Fitting a nanobody to an MbcA/ParS/Xre antitoxin

A tryptophan sits in one of the helices that form the binding site on our target, an MbcA/ParS/Xre antitoxin family protein from Tahibacter. The structures and binding changes described here come from computation, and none has been measured.

Target sequence: MSAPPHQSNSAVLADLARQARTARGELQAAQEAFARRALTLYESLRIIDDSLVQLATHVLGNSVIASTWLCSRNHHLSQRTPLEVLMVGDREAVVNELMRLEHGVY

Starting nanobody: QVQLVESGGGLVQAGGSLRLSCAASGSTFSLYSMGWYRQAPGKQRDFLAVINIAGSTDYADSVKGRFTISRDNAKNTAYLQMNSLKVEDTAVYYCAAWGEGVDFERYWGQGTQVTVSS

Modelled complex:
């Protein structure tokens, strides 16, 4: 009646906490894989469109952060990534967003 | 939101070494990219080094081979190891952090002075 419920609840909470830590570890690993892939994609884009990559690196401050920006959903691009917008041919929209970010920093 | 505090600055002779630390306070340090910048009097703040959440790094040409950025997620700390220091490395050194939020907000520490004497 009384004794097992507290021990049982504590054991259940401990197991739930272990499961949550495991899930957070999996999320971290996925985020790290995303960051590595973003850099690879950015270097590929540099070969194709060096002037755009130079602009993004300048506006975002360095190539590492710019690579993440390229691959991240953007509210001003209707929740599309800049890379997705480039792939449908709308380079001007991406350039305009970079110019907006640069002027907003002023 | 993250708060950053640099330490380890000081006076060092040319050719010497110094390690800067950047202690971050806030949850989820492992999701922040970390960087180092410096600003000499009368000059703009210059990029030095960056390390992303996966440990990938990049460096300004002026410090490649002499400076090494690293991170210790267990200690919520980023480091800048500076070797073969030159008088022109004299500056205030700033730690920077970027979250993965939609705004790509950049957070700065208050800076630590490094002075390299000849």
């Amino acid at each position: 009646m009384s004794a097992p419920p507290h021990q049982s609840n504590s054991a259940v909470l401990a197991d739930l906490a272990r499961q949550a830590r495991t899930a957070r570890g999996e999320l971290q690993a996925a985020q790290e894989a995303f960051a590595r892939r973003a850099l690879t994609l950015y270097e590929s884009l540099r070969i194709i469109d060096d002037s755009l990559v130079q602009l993004a690196t300048h506006v975002l401050g360095n190539s590492v952060i710019a690579s993440t920006w390229l691959c991240s959903r953007n509210h001003h691009l209707s929740q599309r990534t800049p890379l997705e917008v480039l792939m449908v041919g709308d380079r001007e929209a991406v350039v305009n967003e970079l110019m907006r970010l640069e002027h907003g920093v002023y | 939101q993250v708060q950053l505090v640099e330490s380890g600055g000081g006076l060092v002779q040319a050719g010497g070494s110094l390690r800067l630390s950047c202690a971050a306070s806030g949850s989820t340090f492992s999701l922040y990219s970390m960087g180092w910048y410096r600003q000499a009097p009368g000059k703009q703040r210059d990029f030095l080094a960056v390390i992303n959440i996966a440990g990938s790094t990049d460096y300004a040409d002026s410090v490649k081979g002499r400076f090494t950025i690293s991170r210790d997620n267990a200690k919520n700390t980023a480091y800048l190891q500076m070797n073969s220091l030159k008088v022109e490395d004299t500056a205030v050194y700033y730690c920077a952090a970027w979250g993965e939020g939609v705004d790509f907000e950049r957070y700065w520490g208050q800076g630590t002075q490094v002075t390299v004497s000849s």

Numbering is sequential along each chain, with no antibody scheme, and target residues are always identified as such. At the start, F104 in CDR3 rests on that tryptophan, the target's W69, and on its T68 and S72. Framework F47, CDR2 V50 and N52, and CDR3 W98 cover the target's N62, V64 and I65. Each step is compared with the best design so far.

What happens with S30→N/I53→R, in CDR1 and CDR2? Prediction: the pair is expected to hurt greatly. S30 hydrogen-bonds to the target's Q28, and I53 lies against its Q31, E32 and A35. The variant has no reliable pose, so we cannot tell whether the amide or the long, charged arginine is responsible.

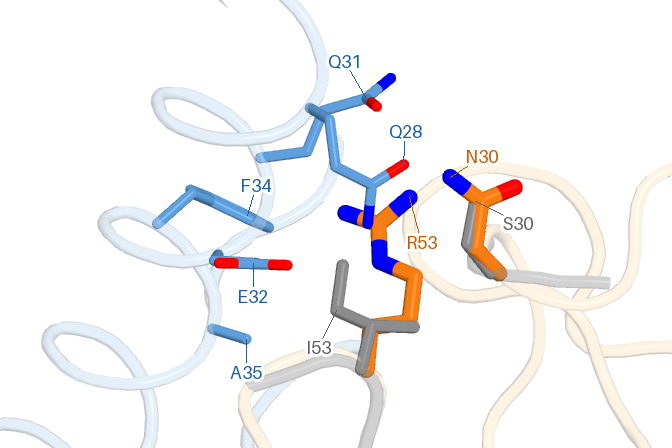
S30→N/I53→R laid onto the earlier pose near the target's Q28, Q31, E32 and A35, with old side chains gray, new ones orange and target residues blue. The close-ups each come from a single predicted structure, whose polar contacts are dashed; the text counts only contacts that most of the models share.

How about S56→L/W98→T, in CDR2 and CDR3? Prediction: a large gain in affinity is expected. Serine only grazed the target's R36 and L39, whereas leucine settles against its R36 and V64, plausibly using the arginine's hydrocarbon stem as a greasy surface. The smaller T98 still meets the target's I65. The pose shifts, bringing S33 and V50 onto that isoleucine and framework Y37 onto the target's G61, while S30 loses its hydrogen bonds. Both edits carry forward, with the credit undivided.

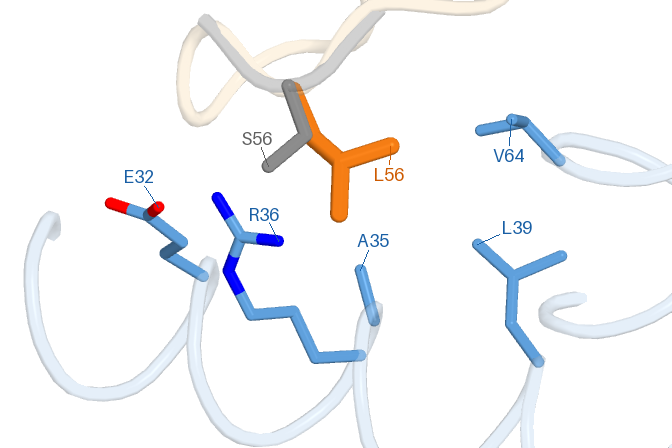
S56→L near the target's R36, L39 and V64, with the old binder laid onto the new pose.

What does A54→G/G101→A do? Prediction: it is expected to help. In CDR2, A54 sat against the target's Q31 and E32, which glycine merely brushes, and N52 eases off the target's V64. CDR3 position 101 has no lasting contact either way. The contacts do not explain the gain, though moving a glycine may change the shapes these loops can adopt. This becomes the best design so far.

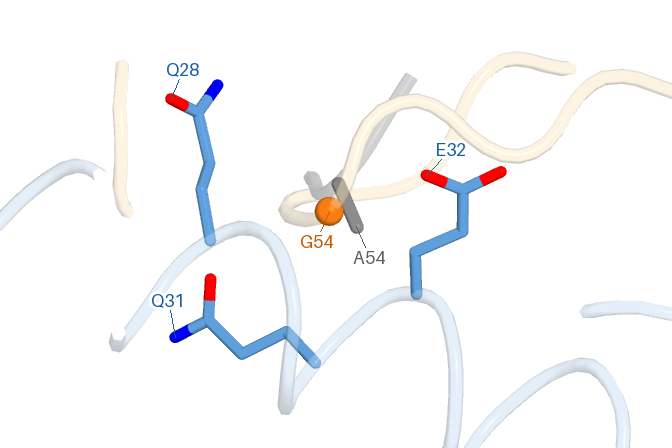
A54→G beside the target's Q28, Q31 and E32.

Where does G54→Y/D103→H lead? Prediction: affinity is expected to fall sharply. Tyrosine lies against the target's Q31, E32 and A35, but I53 loses its hold on that glutamine. CDR3 position 103 stays at the fringe, near the target's L101. The ring may displace its neighbour, so added contact need not mean a better fit.

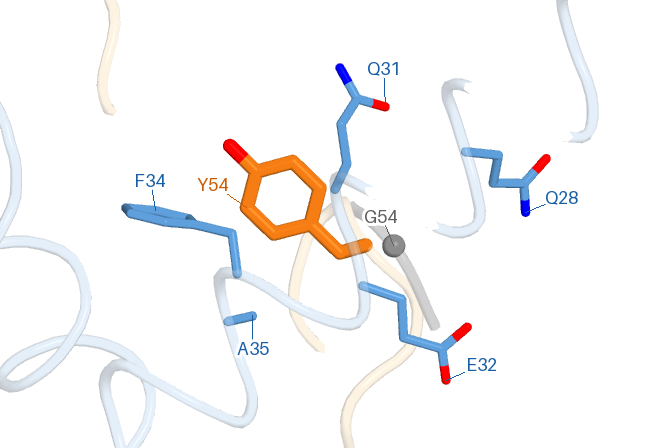
G54→Y beside the target's Q31, E32 and A35.

And L56→S/A101→G? Prediction: these reversions are expected to hurt badly. L56 had been resting on the target's A35 and R36, and the variant finds no dependable pose. Since G101 coexisted with a good pose earlier and touches nothing steadily, losing the leucine is the likelier cause.

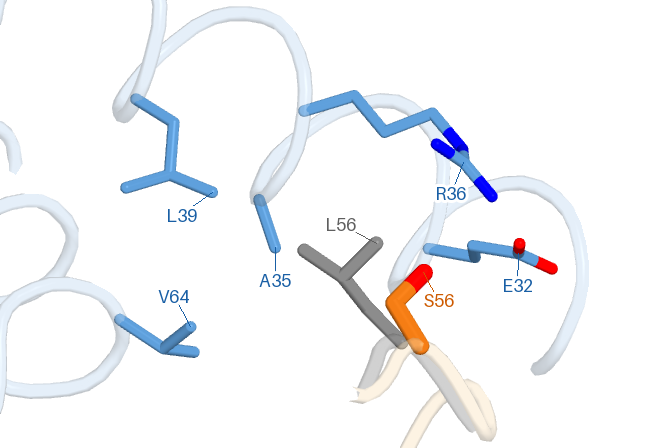
L56→S laid onto the earlier pose near the target's A35, R36 and V64.

What about L56→I/V102→S? Prediction: a large drop in affinity is expected. Isoleucine keeps the target's A35 and R36 and also reaches its V64, while CDR3 position 102 stays clear of the target. The contacts offer no explanation, though isoleucine branches nearer the backbone and may strain the loop.

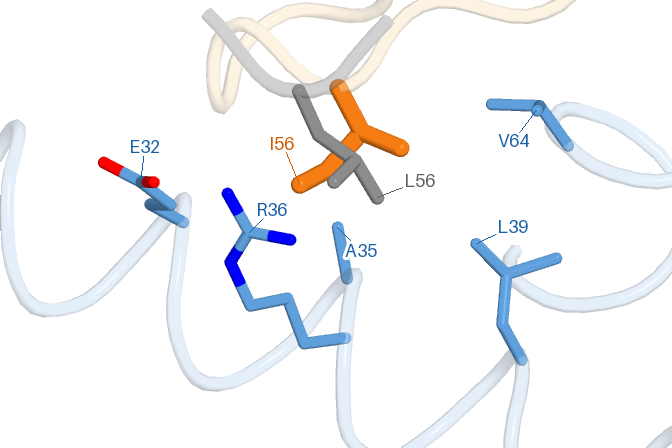
L56→I near the target's A35, R36 and V64.

How does L56→I/D103→G fare? Prediction: this is also expected to hurt greatly. Isoleucine now meets the target's E32 and A35 and leaves its R36. G103 remains peripheral, but elsewhere in CDR3, E100 leaves the target's T68 and R106 loses a hydrogen bond to the backbone of the target's L60. Isoleucine is common to both losses, which casts suspicion on it without isolating it.

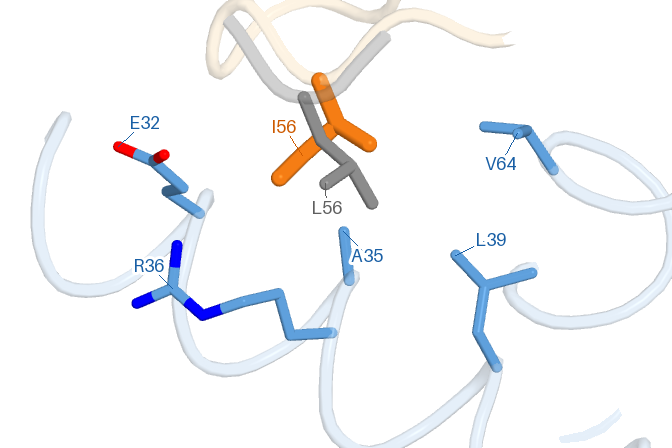
L56→I near the target's E32, A35 and R36.

What follows from V50→I/D58→Y/F104→L? Prediction: the trio is expected to reduce affinity severely. V50 covered the target's N62, V64 and I65, CDR2 D58 leaned on its V64, and F104 spanned its L60, I65, T68, W69 and S72. No credible pose emerges. Leucine may be too small to replace the ring, or the enlarged CDR2 residues may crowd the interface.

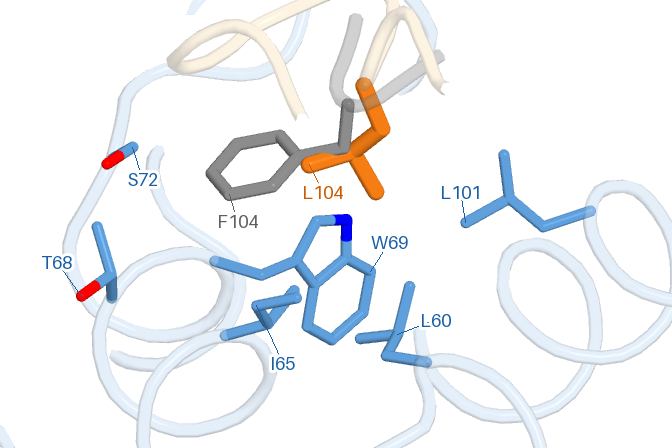
F104→L among the target's L60, I65, T68, W69 and S72.

Now consider I53→L/L56→W: what changes? Prediction: it is expected to hurt substantially. I53 touched the target's Q31 and L56 its A35 and R36, but the variant cannot be placed with confidence. Both edits stay hydrophobic, suggesting that shape matters here as well as greasiness.

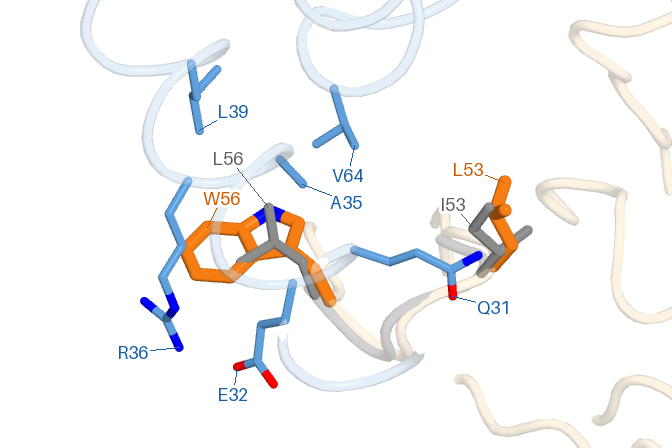
I53→L/L56→W near the target's Q31, A35 and R36.

What comes of N52→F/I53→V? Prediction: affinity is expected to be much reduced. N52 lay just within reach of the target's Q31, A35 and V64, with I53 alongside. Again the pose is uncertain. A phenyl ring may not fit that gap, or valine may fall short of the target's Q31.

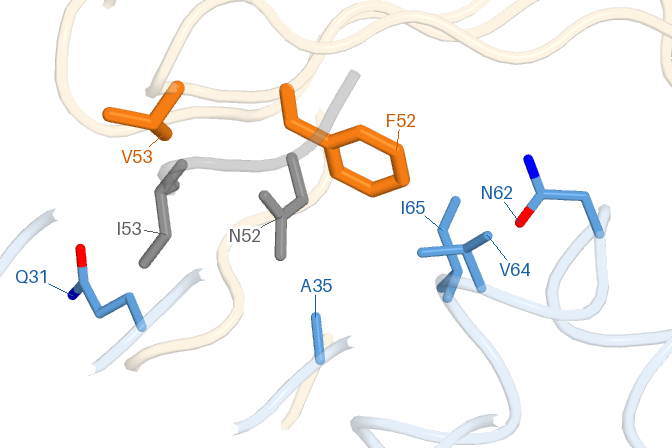
N52→F/I53→V near the target's Q31, A35 and V64.

How does G54→R/R106→K turn out? Prediction: these edits are expected to hurt a great deal. R54 reaches the target's Q31, but the pose shifts, I53 loses that residue, and E100 leaves the target's T68. R106 had hydrogen-bonded to the backbone of the target's V59 and L60. Lysine keeps the V59 bond and adds a backbone bond with the target's V105, though its amine may be a poor substitute for arginine's broad, forked tip.

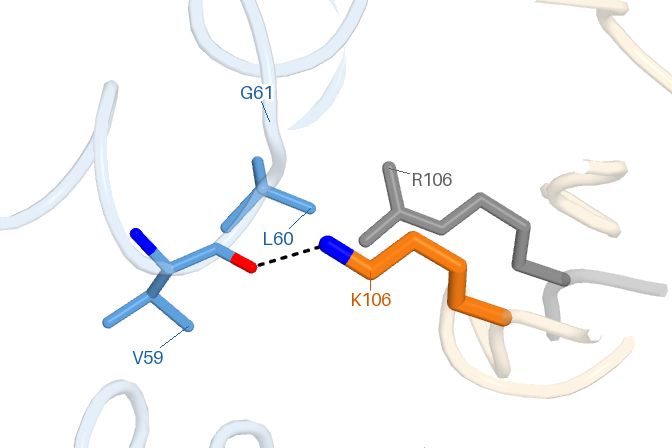
R106→K beside the target's V59, L60 and G61.

What of V50→M/G54→N? Prediction: a steep loss of affinity is expected. A long, flexible methionine replaces the compact valine over the target's N62, V64 and I65, and an amide appears near its Q31 and E32. Either could crowd the surface, but with no trustworthy pose the cause stays open.

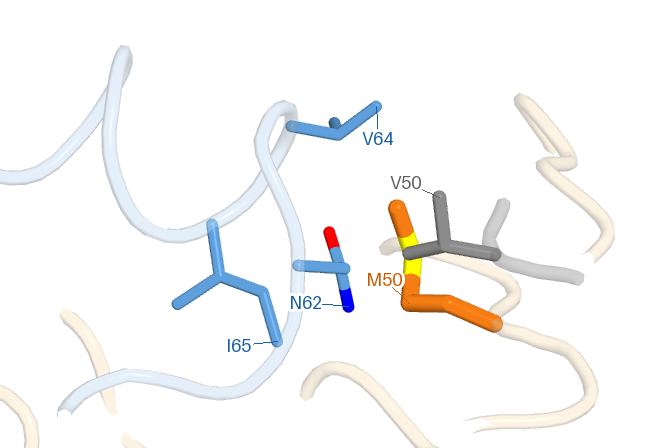
V50→M near the target's N62, V64 and I65.

What is the effect of L56→Y/E100→L? Prediction: it is expected to reduce affinity markedly. Tyrosine extends beyond the target's A35 and R36 to its L39 and V64. However, L100 drops the contact that glutamate made with the target's T68, and R106 loses its bond to the target's L60. Disturbing CDR3 may outweigh the wider coverage, or the ring may itself fit poorly.

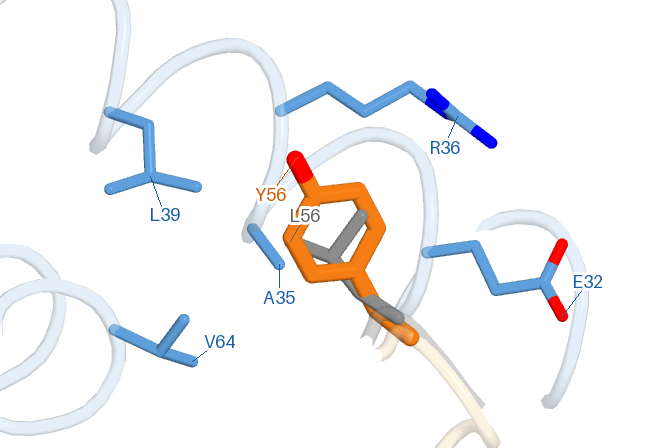
L56→Y near the target's A35, R36, L39 and V64.

And G54→P/D103→A? Prediction: this pair is expected to hurt considerably. P54 lies against the target's Q31 and E32 and gains a backbone hydrogen bond to its Q28, while A103 stays marginal. I53 and E100 both lose their target contacts. As with tyrosine and arginine, filling position 54 seems to come at the expense of I53.

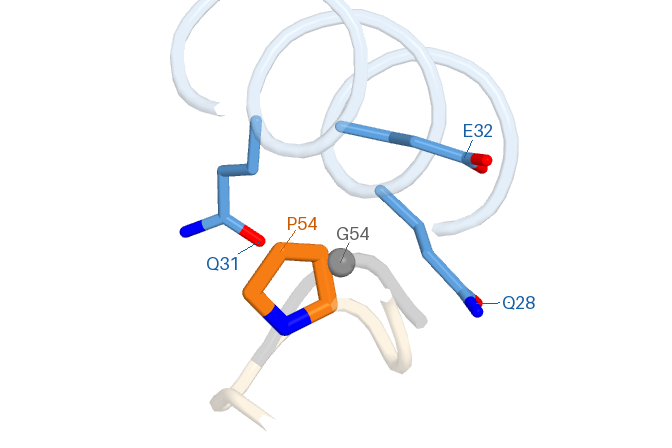
G54→P beside the target's Q28, Q31 and E32.

What does L31→D/T98→F bring? Prediction: affinity is expected to stay about the same. CDR1 position 31 makes no steady contact in either form, and phenylalanine meets the target's I65 as threonine did. R106 trades a backbone bond with the target's L60 for one with its L101. Position 98 appears tolerant of size, but the edits are not kept.

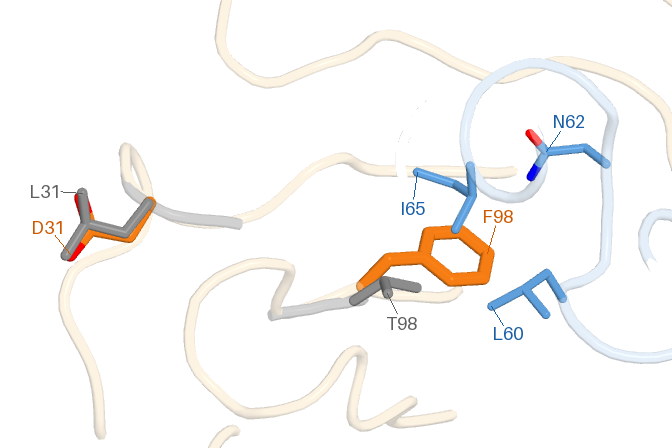
L31→D/T98→F, with the target's L60, N62 and I65.

How does S33→N/D103→G/E105→R play out? Prediction: together they are expected to enhance affinity. In CDR1, N33 presses on the target's I65, which serine had come to touch only lightly. In CDR3, R105 reaches the target's Y106, where glutamate had no steady partner, and arginine's flat, charged tip generally suits an aromatic ring. G103 stays peripheral, and E100 moves from the target's T68 to its S72. No single edit can claim the gain, and all three are kept.

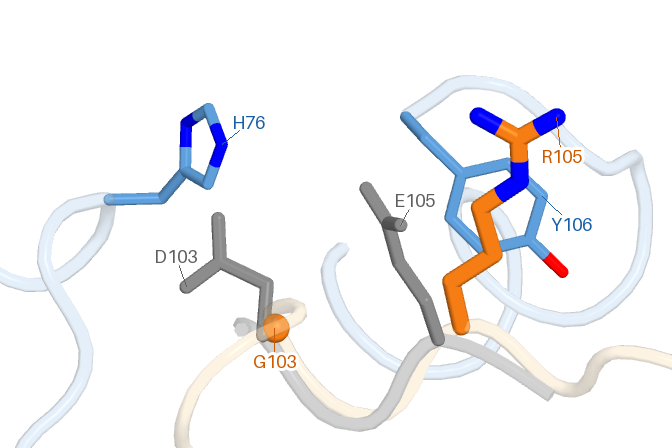
D103→G/E105→R near the target's H76 and Y106.

That design is the best overall, with a confidently modelled interface and much stronger predicted binding than the start. It carries S33→N/A54→G/S56→L/W98→T/G101→A/D103→G/E105→R.

Final nanobody: QVQLVESGGGLVQAGGSLRLSCAASGSTFSLYNMGWYRQAPGKQRDFLAVINIGGLTDYADSVKGRFTISRDNAKNTAYLQMNSLKVEDTAVYYCAATGEAVGFRRYWGQGTQVTVSS

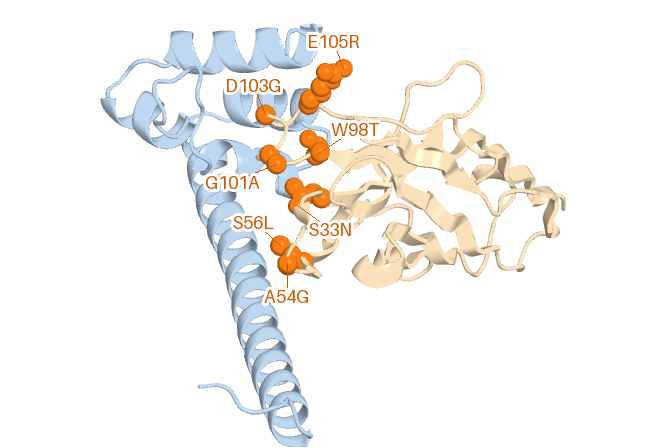
The final complex, with the target pale blue, the binder pale orange and side chains that differ from the start as orange spheres.

The predictions favor close coverage of the target's stretch from L60 to S72. That means an aromatic F104 over the target's I65 and W69, a compact V50 over its V64 and I65, and N33 and T98 around that same isoleucine. Framework Y37 and F47 meet the target's N62, with Y37 adding a hydrogen bond, and D58 leans on its V64.

Against the target's Q31 to R36, they favor isoleucine at 53, glycine at 54 and leucine at 56. In CDR3, they favor arginines at 105 and 106, facing the target's Y106 ring and V59 backbone, with E100 beside its S72.

They argue against enlarging positions 50, 52 or 54, and against replacing I53, L56 or F104 even with similar residues, although each such edit came with others. Above all, avoid adding bulk just to gain contact, since several variants that touched more of the target at the edited position are predicted to bind much more weakly.